# A minibinder for an HK97 gp10 family phage protein

The target is a phage protein of the HK97 gp10 family from Methanococcus maripaludis.

Target sequence: MVKISIVPLELPDVEQIIAELDQAMVEGLTEAGTLAQNVVMDTIQNYYVKGSGYKGLSEKYKKRLQRKGRWPHRGLISDRDDHPKLIDNIDLNYRRGVFGKLYIFELSVGVQHGIYLEKGTSKIQKRPFFYMPLARAENRMLRKFTDAISRVLEKYN

Starting binder: MRPPPKRFPEAVEALFRVDEEGAPRPKPPNLTLRVVMEAEDDDELERALLRLLKRRGDPRLVRKVRRLFRRIRRRRRRR

The predicted pose of the binder on its target:
């Protein structure tokens, strides 16, 4: 006697679409985070390059660098190998929640002197390398998200 | 009990707007950009996608999102 079993192949249309949107959100978030990291690192490396969109060094700071024999300097990069470098401490971290759809990227500066440069102090003229470049890059980050989502929208429309 | 956390559309929009230089706001201890995306149901997910796509300025994508989520809602109701 032959036993016949029917195993339904169930590909839930809705659940597949949602899963693909979820994956696109993760991919877009990752691409946006990488872009944000690169924007900050490029700003640090090229802070004083003509045409960068930032004003040049203050004369007080330039004179200080000249007295120390470190002029010209290209940016916020330290030439000292025995100290933490700002550019090496632009940390990108990605987290996912345990329940629900929670996707976080965090881009942070892992050294305290970054705050002094960004905000300035009574002795240090501010050198915005983080918030302003990221604000200027907002549309590019948005495009990373929406391009990833667009691929799923085109597939199921 | 605390209010529920900010929903995805509000959190994403707020976090995408990087603090402007000189704004009088509390700052985190370290310089941080944090982007949060959270959606607990299909309606929240649709709203989040619409906010992102409206800012991109492509009305074709907005219509595609709305069409896709109408299809999703119809399919779920038939169960």
């Amino acid at each position: 006697m032959v036993k016949i079993s029917i195993v339904p192949l169930e590909l839930p249309d809705v659940e597949q679409i949602i899963a693909e949107l979820d994956q696109a959100m993760v991919e877009g978030l990752t691409e946006a985070g990488t872009l944000a990291q690169n924007v900050v690192m490029d700003t640090i490396q090229n802070y004083y390059v003509k045409g960068s969109g930032y004003k040049g060094l203050s004369e007080k700071y330039k004179k200080r660098l000249q007295r120390k024999g470190r002029w010209p300097h290209r940016g916020l990069i330290s030439d000292r190998d025995d100290h933490p470098k700002l550019i090496d401490n632009i940390d990108l971290n990605y987290r996912r929640g345990v329940f629900g759809k929670l996707y976080i990227f965090e881009l942070s500066v892992g050294v305290q002197h970054g705050i002094y440069l960004e905000k300035g102090t009574s002795k240090i003229q501010k050198r915005p390398f983080f918030y302003m470049p990221l604000a200027r890059a907002e549309n590019r980050m948005l495009r990373k998200f929406t391009d990833a989502i667009s691929r799923v929208l085109e597939k199921y429309n | 009990m605390r209010p529920p956390p900010k929903r995805f559309p509000e959190a994403v929009e707020a976090l995408f707007r990087v603090d402007e230089e000189g704004a009088p706001r509390p700052k985190p201890p370290n310089l941080t950009l944090r982007v949060v995306m959270e959606a607990e149901d299909d309606d929240e997910l649709e709203r989040a996608l619409l906010r992102l796509l409206k800012r991109r300025g492509d009305p074709r994508l907005v219509r595609k999102v709305r069409r896709l989520f109408r299809r999703i809602r119809r399919r779920r109701r038939r169960r």

All structures and binding changes here are computed predictions, not experimental observations.

## The binder's strand and the loop before it

The first variant changes the binder's E to D at position 21, E to Q at 38 and R to P at 71. Predicted binding is about the same, so the starting design remains the template. Position 21 has no lasting target contact, and Q38 rests on target L102 as E38 did. P71 loses a hydrogen bond to the backbone of target Y156, apparently at little net cost.

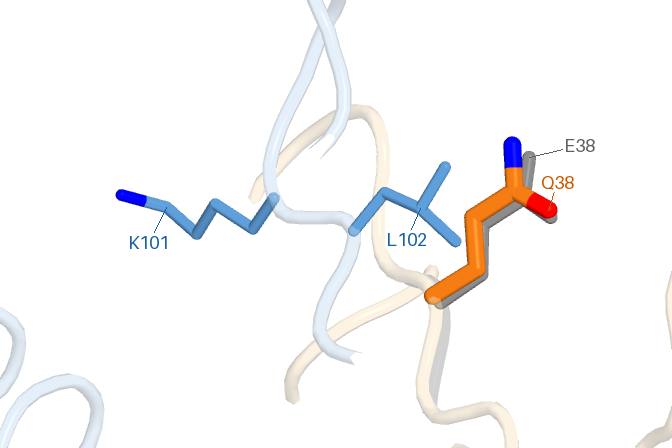
E to Q at position 38 near target K101 and L102, with the old side chain gray, the new one orange and target residues blue. Throughout, dashed lines are the polar contacts of just the one model drawn; the text follows the consensus of the predictions, so the two can differ.

Replacing V with M at position 18, M with V at 37 and L with M at 52 also leaves predicted binding level, and the template stays. Shorter V37 keeps its backbone pairing with target Y103 but loses target F145. As the binder shifts, M52 moves from target L142 to F145, perhaps compensating.

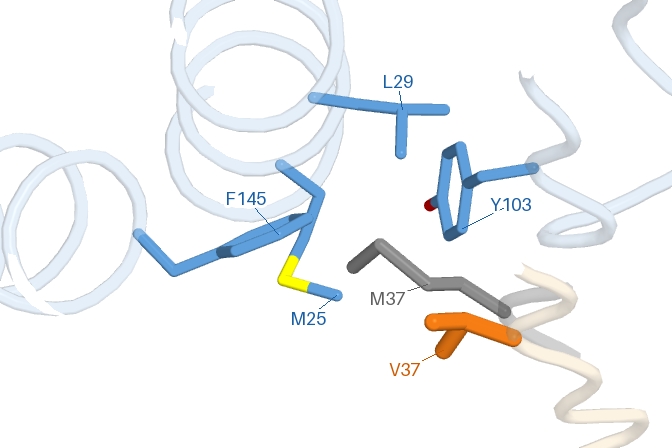
M to V at position 37, with target M25, L29, Y103 and F145.

L to N at position 31, A to S at 39 and L to E at 49 are together predicted to bind far worse, and are dropped. No reliable bound structure emerges. In the template, L31 nestles among target V109, I115, F129, F130 and Y131, while L49 meets target I149. Polar replacements probably suit these greasy sites poorly.

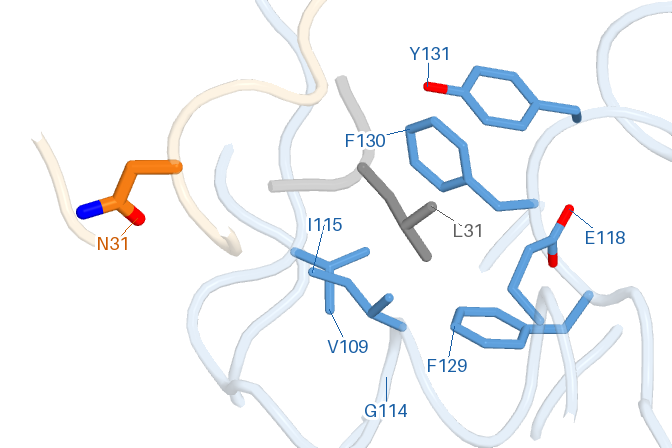
L to N at position 31, laid onto the template's pose, near target V109, I115, F130 and Y131.

A variant with L to I at position 31, L to Y at 61 and R to L at 76 is predicted to bind worse and is discarded. I31 keeps most of the pocket but loses target F129, Y61 still lies on target S150, and L76 gives up a salt bridge to target E15. Their separate costs are unclear.

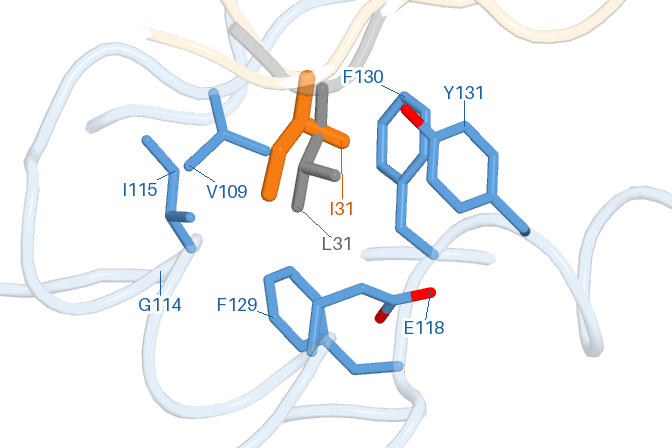
L to I at position 31 among target V109, I115, F129, F130 and Y131.

## The binder's helices and the strand's flanks

V to W at position 65, L to M at 68 and I to M at 72 are predicted to diminish binding, so the template stands. Each new side chain reaches more of the target, W65 adding L21, M68 adding L153 and Y156, and M72 adding I17 and I18. Yet binder F69 loses target L21 and binder L49 loses target I149, suggesting that the extra bulk displaces existing packing.

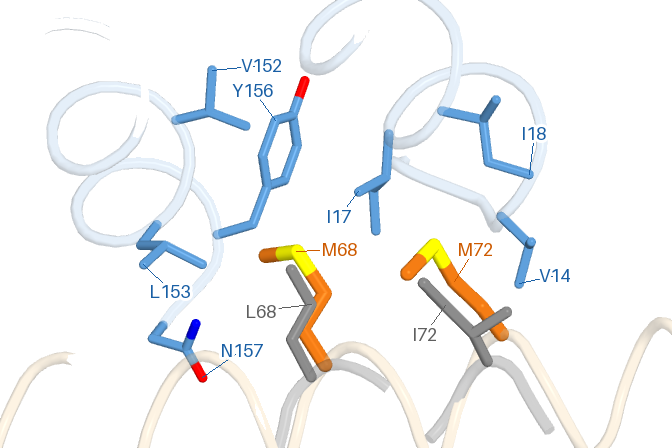
L to M at position 68 and I to M at 72, near target V14, I17, I18, L153 and Y156.

L to I at position 31 returns, now with L to R at 61 and R to K at 71. Predicted binding hardly moves, and the template is kept. I31 again loses target F129, R61 hydrogen-bonds to target S150, and K71 preserves the bond to target Y156. The earlier decline with I31 may therefore owe more to Y61 or L76.

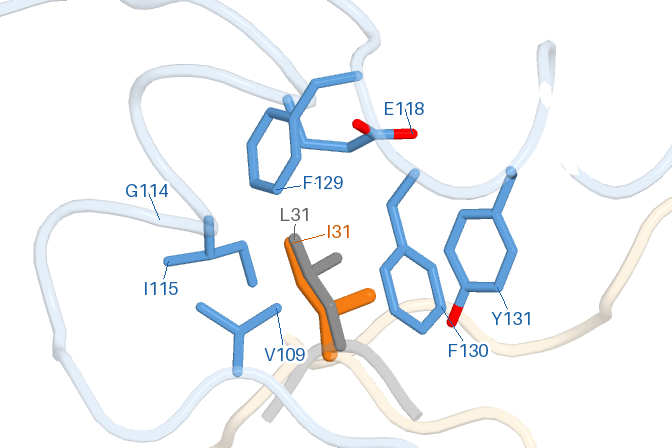
L to I at position 31, with target V109, I115, E118, F129 and F130.

Changing D to V at position 19, E to Q at 21 and T to L at 32 makes no clear predicted difference and is not adopted. Positions 19 and 21 form no steady target contacts. L32 adds packing on target E106 and retains the hydrogen bond to target Y131, which uses the backbone and so need not depend on threonine.

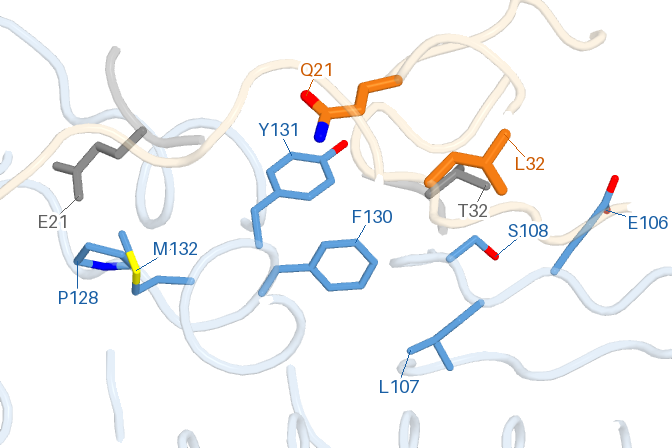
T to L at position 32 and E to Q at 21, near target E106, S108 and Y131.

With V to I at position 36, L to V at 52 and R to H at 76, binding is predicted to hold steady, as does the template. I36 still meets target I104, and V52 touches target F145 as well as L142. H76 loses the salt bridge to target E15, which thus looks dispensable.

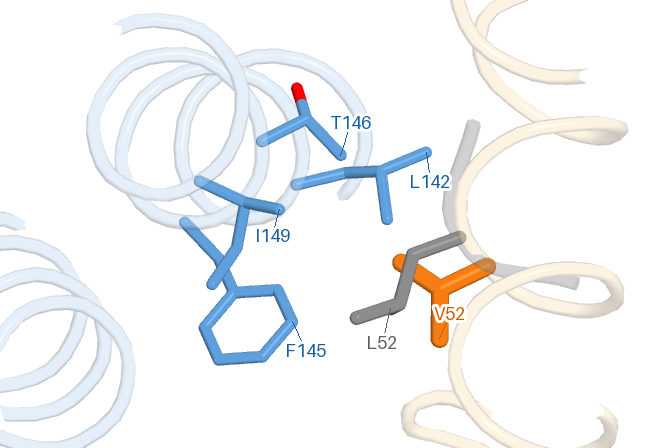
L to V at position 52 beside target L142, F145, T146 and I149.

V to L at position 18, L to F at 31 and R to W at 56 are predicted to bind worse and are rejected. F31 keeps the pocket contacts, but the binder shifts and its T32 loses the bond to target Y131. W56 trades a hydrogen bond to target T146 and a salt bridge to D147 for packing on L142. Either disturbance could explain the decline.

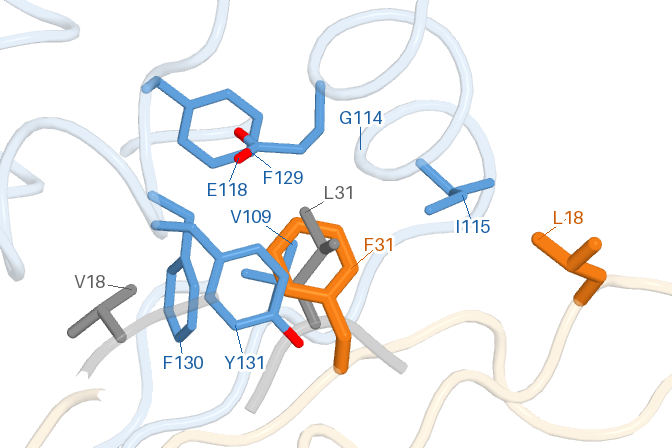
L to F at position 31 and V to L at 18, near target V109, I115, F129 and Y131.

## Helix 2 and its neighbors

The next variant has N to S at position 30, L to F at 49 and V to I at 65. It is predicted to bind better and becomes the template. F49 reaches target M25 in addition to I149, I65 stays on target L153, and S30 only grazes the target. The ring plausibly fills hydrophobic space between target helices, though the binder also shifts, its R75 gaining a salt bridge to target D13.

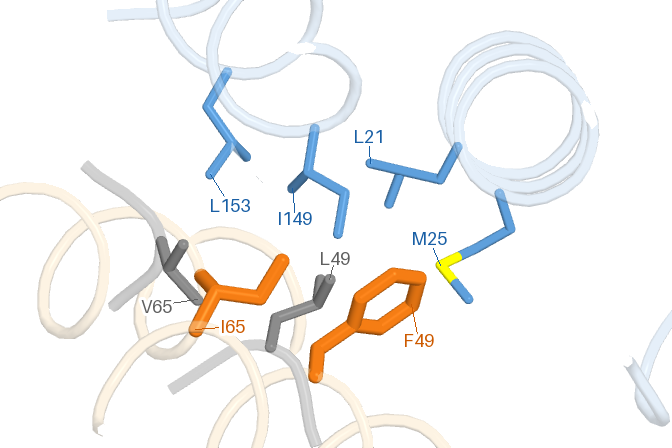
L to F at position 49 and V to I at 65, with target L21, M25, I149 and L153.

V to I at position 35, L to Y at 45 and R to K at 60 are predicted to boost binding, and all carry forward. I35 adds target L29 to its contact with F105. Where L45 merely brushed target K101, Y45 packs against it and hydrogen-bonds to target D22 and the backbone of L21. K60 has no steady partner, so positions 35 and 45 are the likelier contributors.

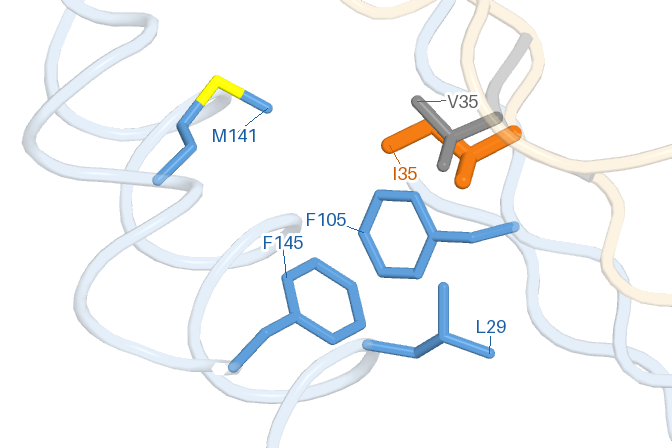
V to I at position 35 among target L29, F105, M141 and F145.

A to F at position 11, L to A at 33 and A to V at 48 give a variant predicted to bind better, which takes over as the template. F11, in helix 1, gains a contact with target E138, and V48 skims target M25. A33 loses target L134 but keeps its backbone bond to target L107. Shrinking it may make room for helix 1, although no variant tests that alone.

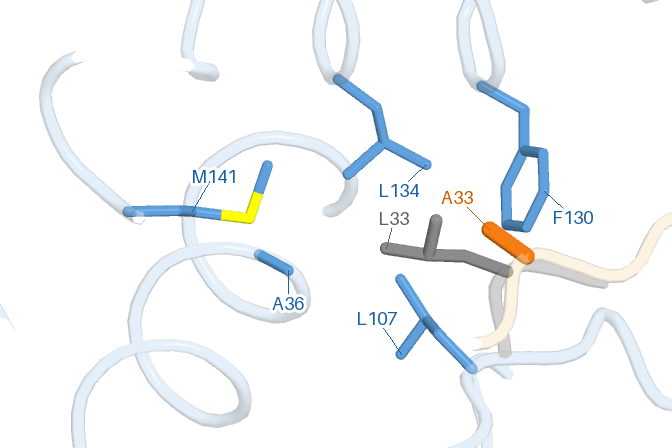
L to A at position 33, with target L107, F130, L134 and M141.

## Helix 1 and the strand

Predicted binding stays level after R to F at position 7, P to L at 9 and A to P at 23, so the template is unchanged. F7 and P23 find no lasting partners. L9 gains target L134, E138 and M141 while binder F11 loses E138, which looks like an exchange of contacts.

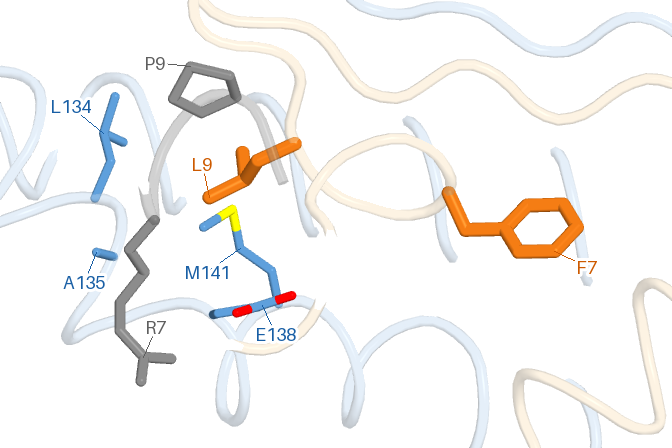
P to L at position 9 and R to F at 7, with the old binder laid onto the new pose, near target L134, A135, E138 and M141.

Combining P to L at position 9 with M to L at 37 and L to F at 53 is predicted to diminish binding, and the set is dropped. This time L9 makes no steady contact, and L37 keeps methionine's partners. F53 reaches target L153, but binder L52 loses target M25 and F145, so the ring may unsettle helix 2.

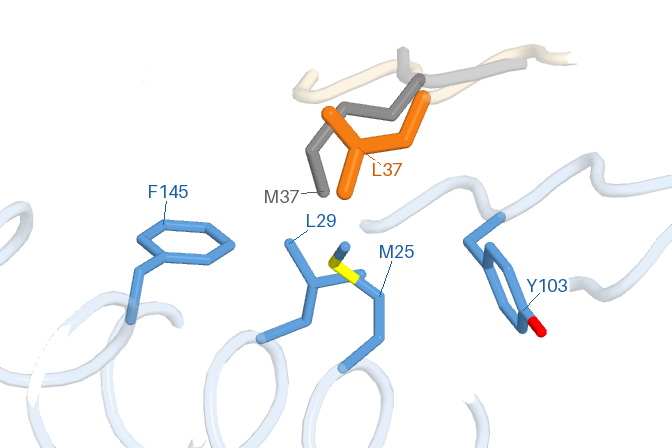
M to L at position 37 beside target M25, L29, Y103 and F145.

F to Y at position 8, V to I at 36 and L to A at 61 are predicted to bind much like the template, which is retained. Y8 loses phenylalanine's packing on target Y131, L134 and A135, I36 stays on target I104, and A61 only brushes target L153. The contacts do not explain why these losses cost so little.

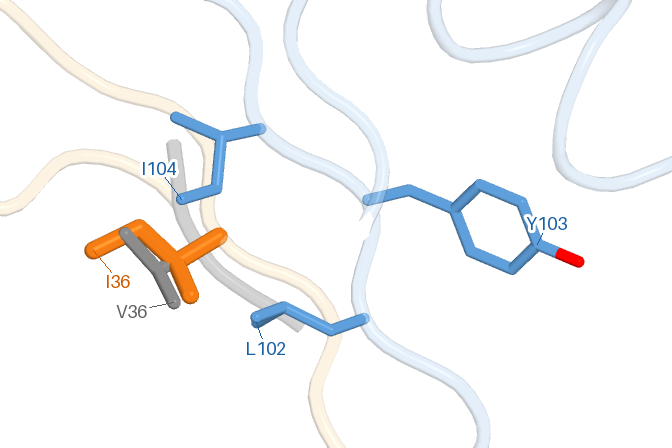
V to I at position 36 along target L102, Y103 and I104.

The variant with F to G at position 11, V to L at 36 and Y to L at 45 is predicted to bind worse and is set aside. L36 adds target L102, but G11 loses target E138, and L45 cannot make tyrosine's hydrogen bonds to target D22 and Y103. This supports a role for the aromatic residues without separating them.

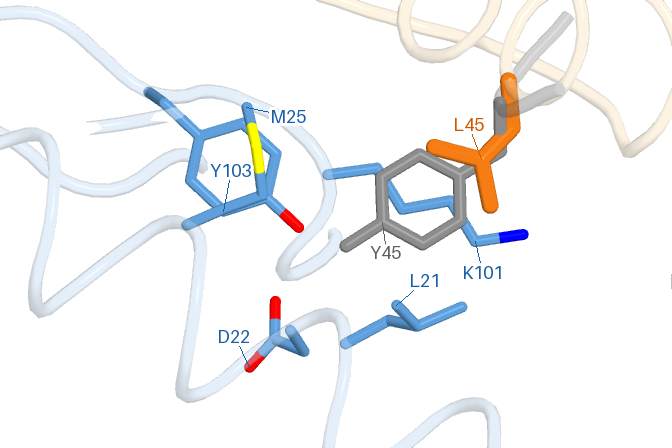
Y to L at position 45, with target L21, D22, M25, K101 and Y103.

## The loop pocket and the target's C-terminal helix

F to M at position 11, L to R at 31 and L to K at 53 are predicted to diminish binding sharply and are not kept. There is no dependable bound structure to inspect. R31 would put a charge in the largely hydrophobic pocket, and K53 another against target I149, both plausible penalties.

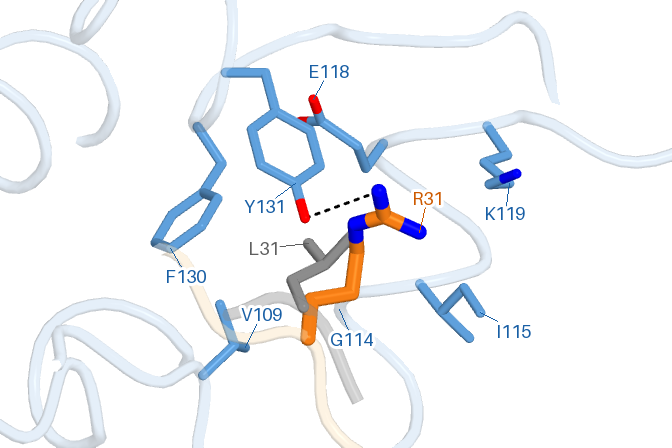
L to R at position 31 near target V109, I115, E118, F130 and Y131.

For F to W at position 8, P to R at 29 and R to N at 75, predicted binding is essentially unchanged, and the template holds. W8 keeps target L134 and A135 but loses Y131, while R29 grazes target I115 as proline did. N75 gives up the salt bridge to target D13, another apparently optional charge pair.

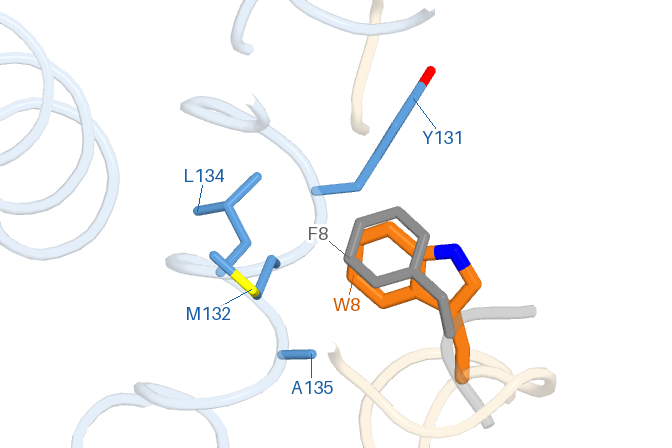
F to W at position 8 beside target Y131, M132, L134 and A135.

R to I at position 2, R to D at 56 and I to Y at 65 are predicted to bind far worse and are discarded. No convincing complex emerges. R2 had no steady contact, but D56 would face target D147 with a like charge, and Y65 may be too bulky beside target L153, as tryptophan seemed to be.

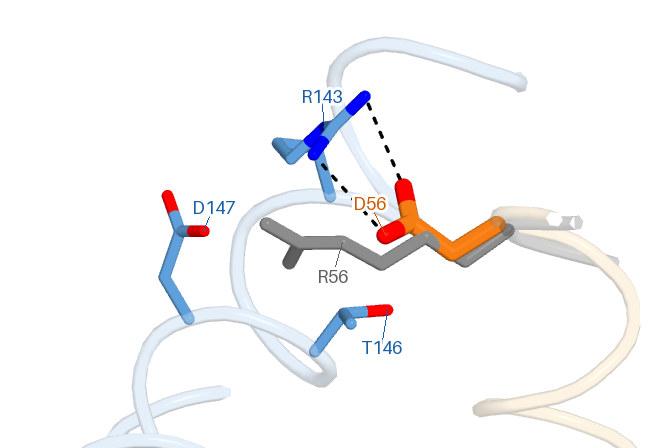
R to D at position 56, with target R143, T146 and D147.

## What the target wants

The best design is the template carrying F11, S30, A33, I35, Y45, V48, F49, K60 and I65, and it is predicted to bind far better than the start.

Final binder: MRPPPKRFPEFVEALFRVDEEGAPRPKPPSLTARIVMEAEDDDEYERVFLRLLKRRGDPKLVRKIRRLFRRIRRRRRRR

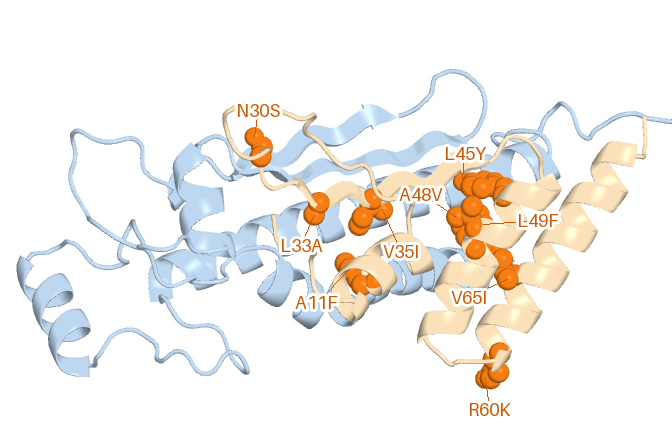
The final complex, with the target pale blue, the binder pale orange and side chains that differ from the start as orange spheres.

The predictions favor a binder strand, positions 31 to 39, paired by backbone hydrogen bonds with target K101 to V109. Leucine suits the pocket at 31, where isoleucine can be tolerated, and the strand continues with small A33 and hydrophobic I35 and M37.

In helix 2, they favor tyrosine at 45 for hydrogen bonding to target D22, phenylalanine at 49 between target M25 and I149, leucine at 53, and arginine at 56 facing target T146 and D147. Helix 3 appears to need moderately sized aliphatic residues at 65, 68 and 72 against target L153, L21 and I17, while helix 1 adds F11 against target E138.

The modelled results argue against polar or charged residues at 31, 49 and 53, acid at 56, and large rings at 31, 53, 56 and 65. Salt bridges from 75 and 76 seem optional. Because replacements always come in groups, each single-position preference remains an inference.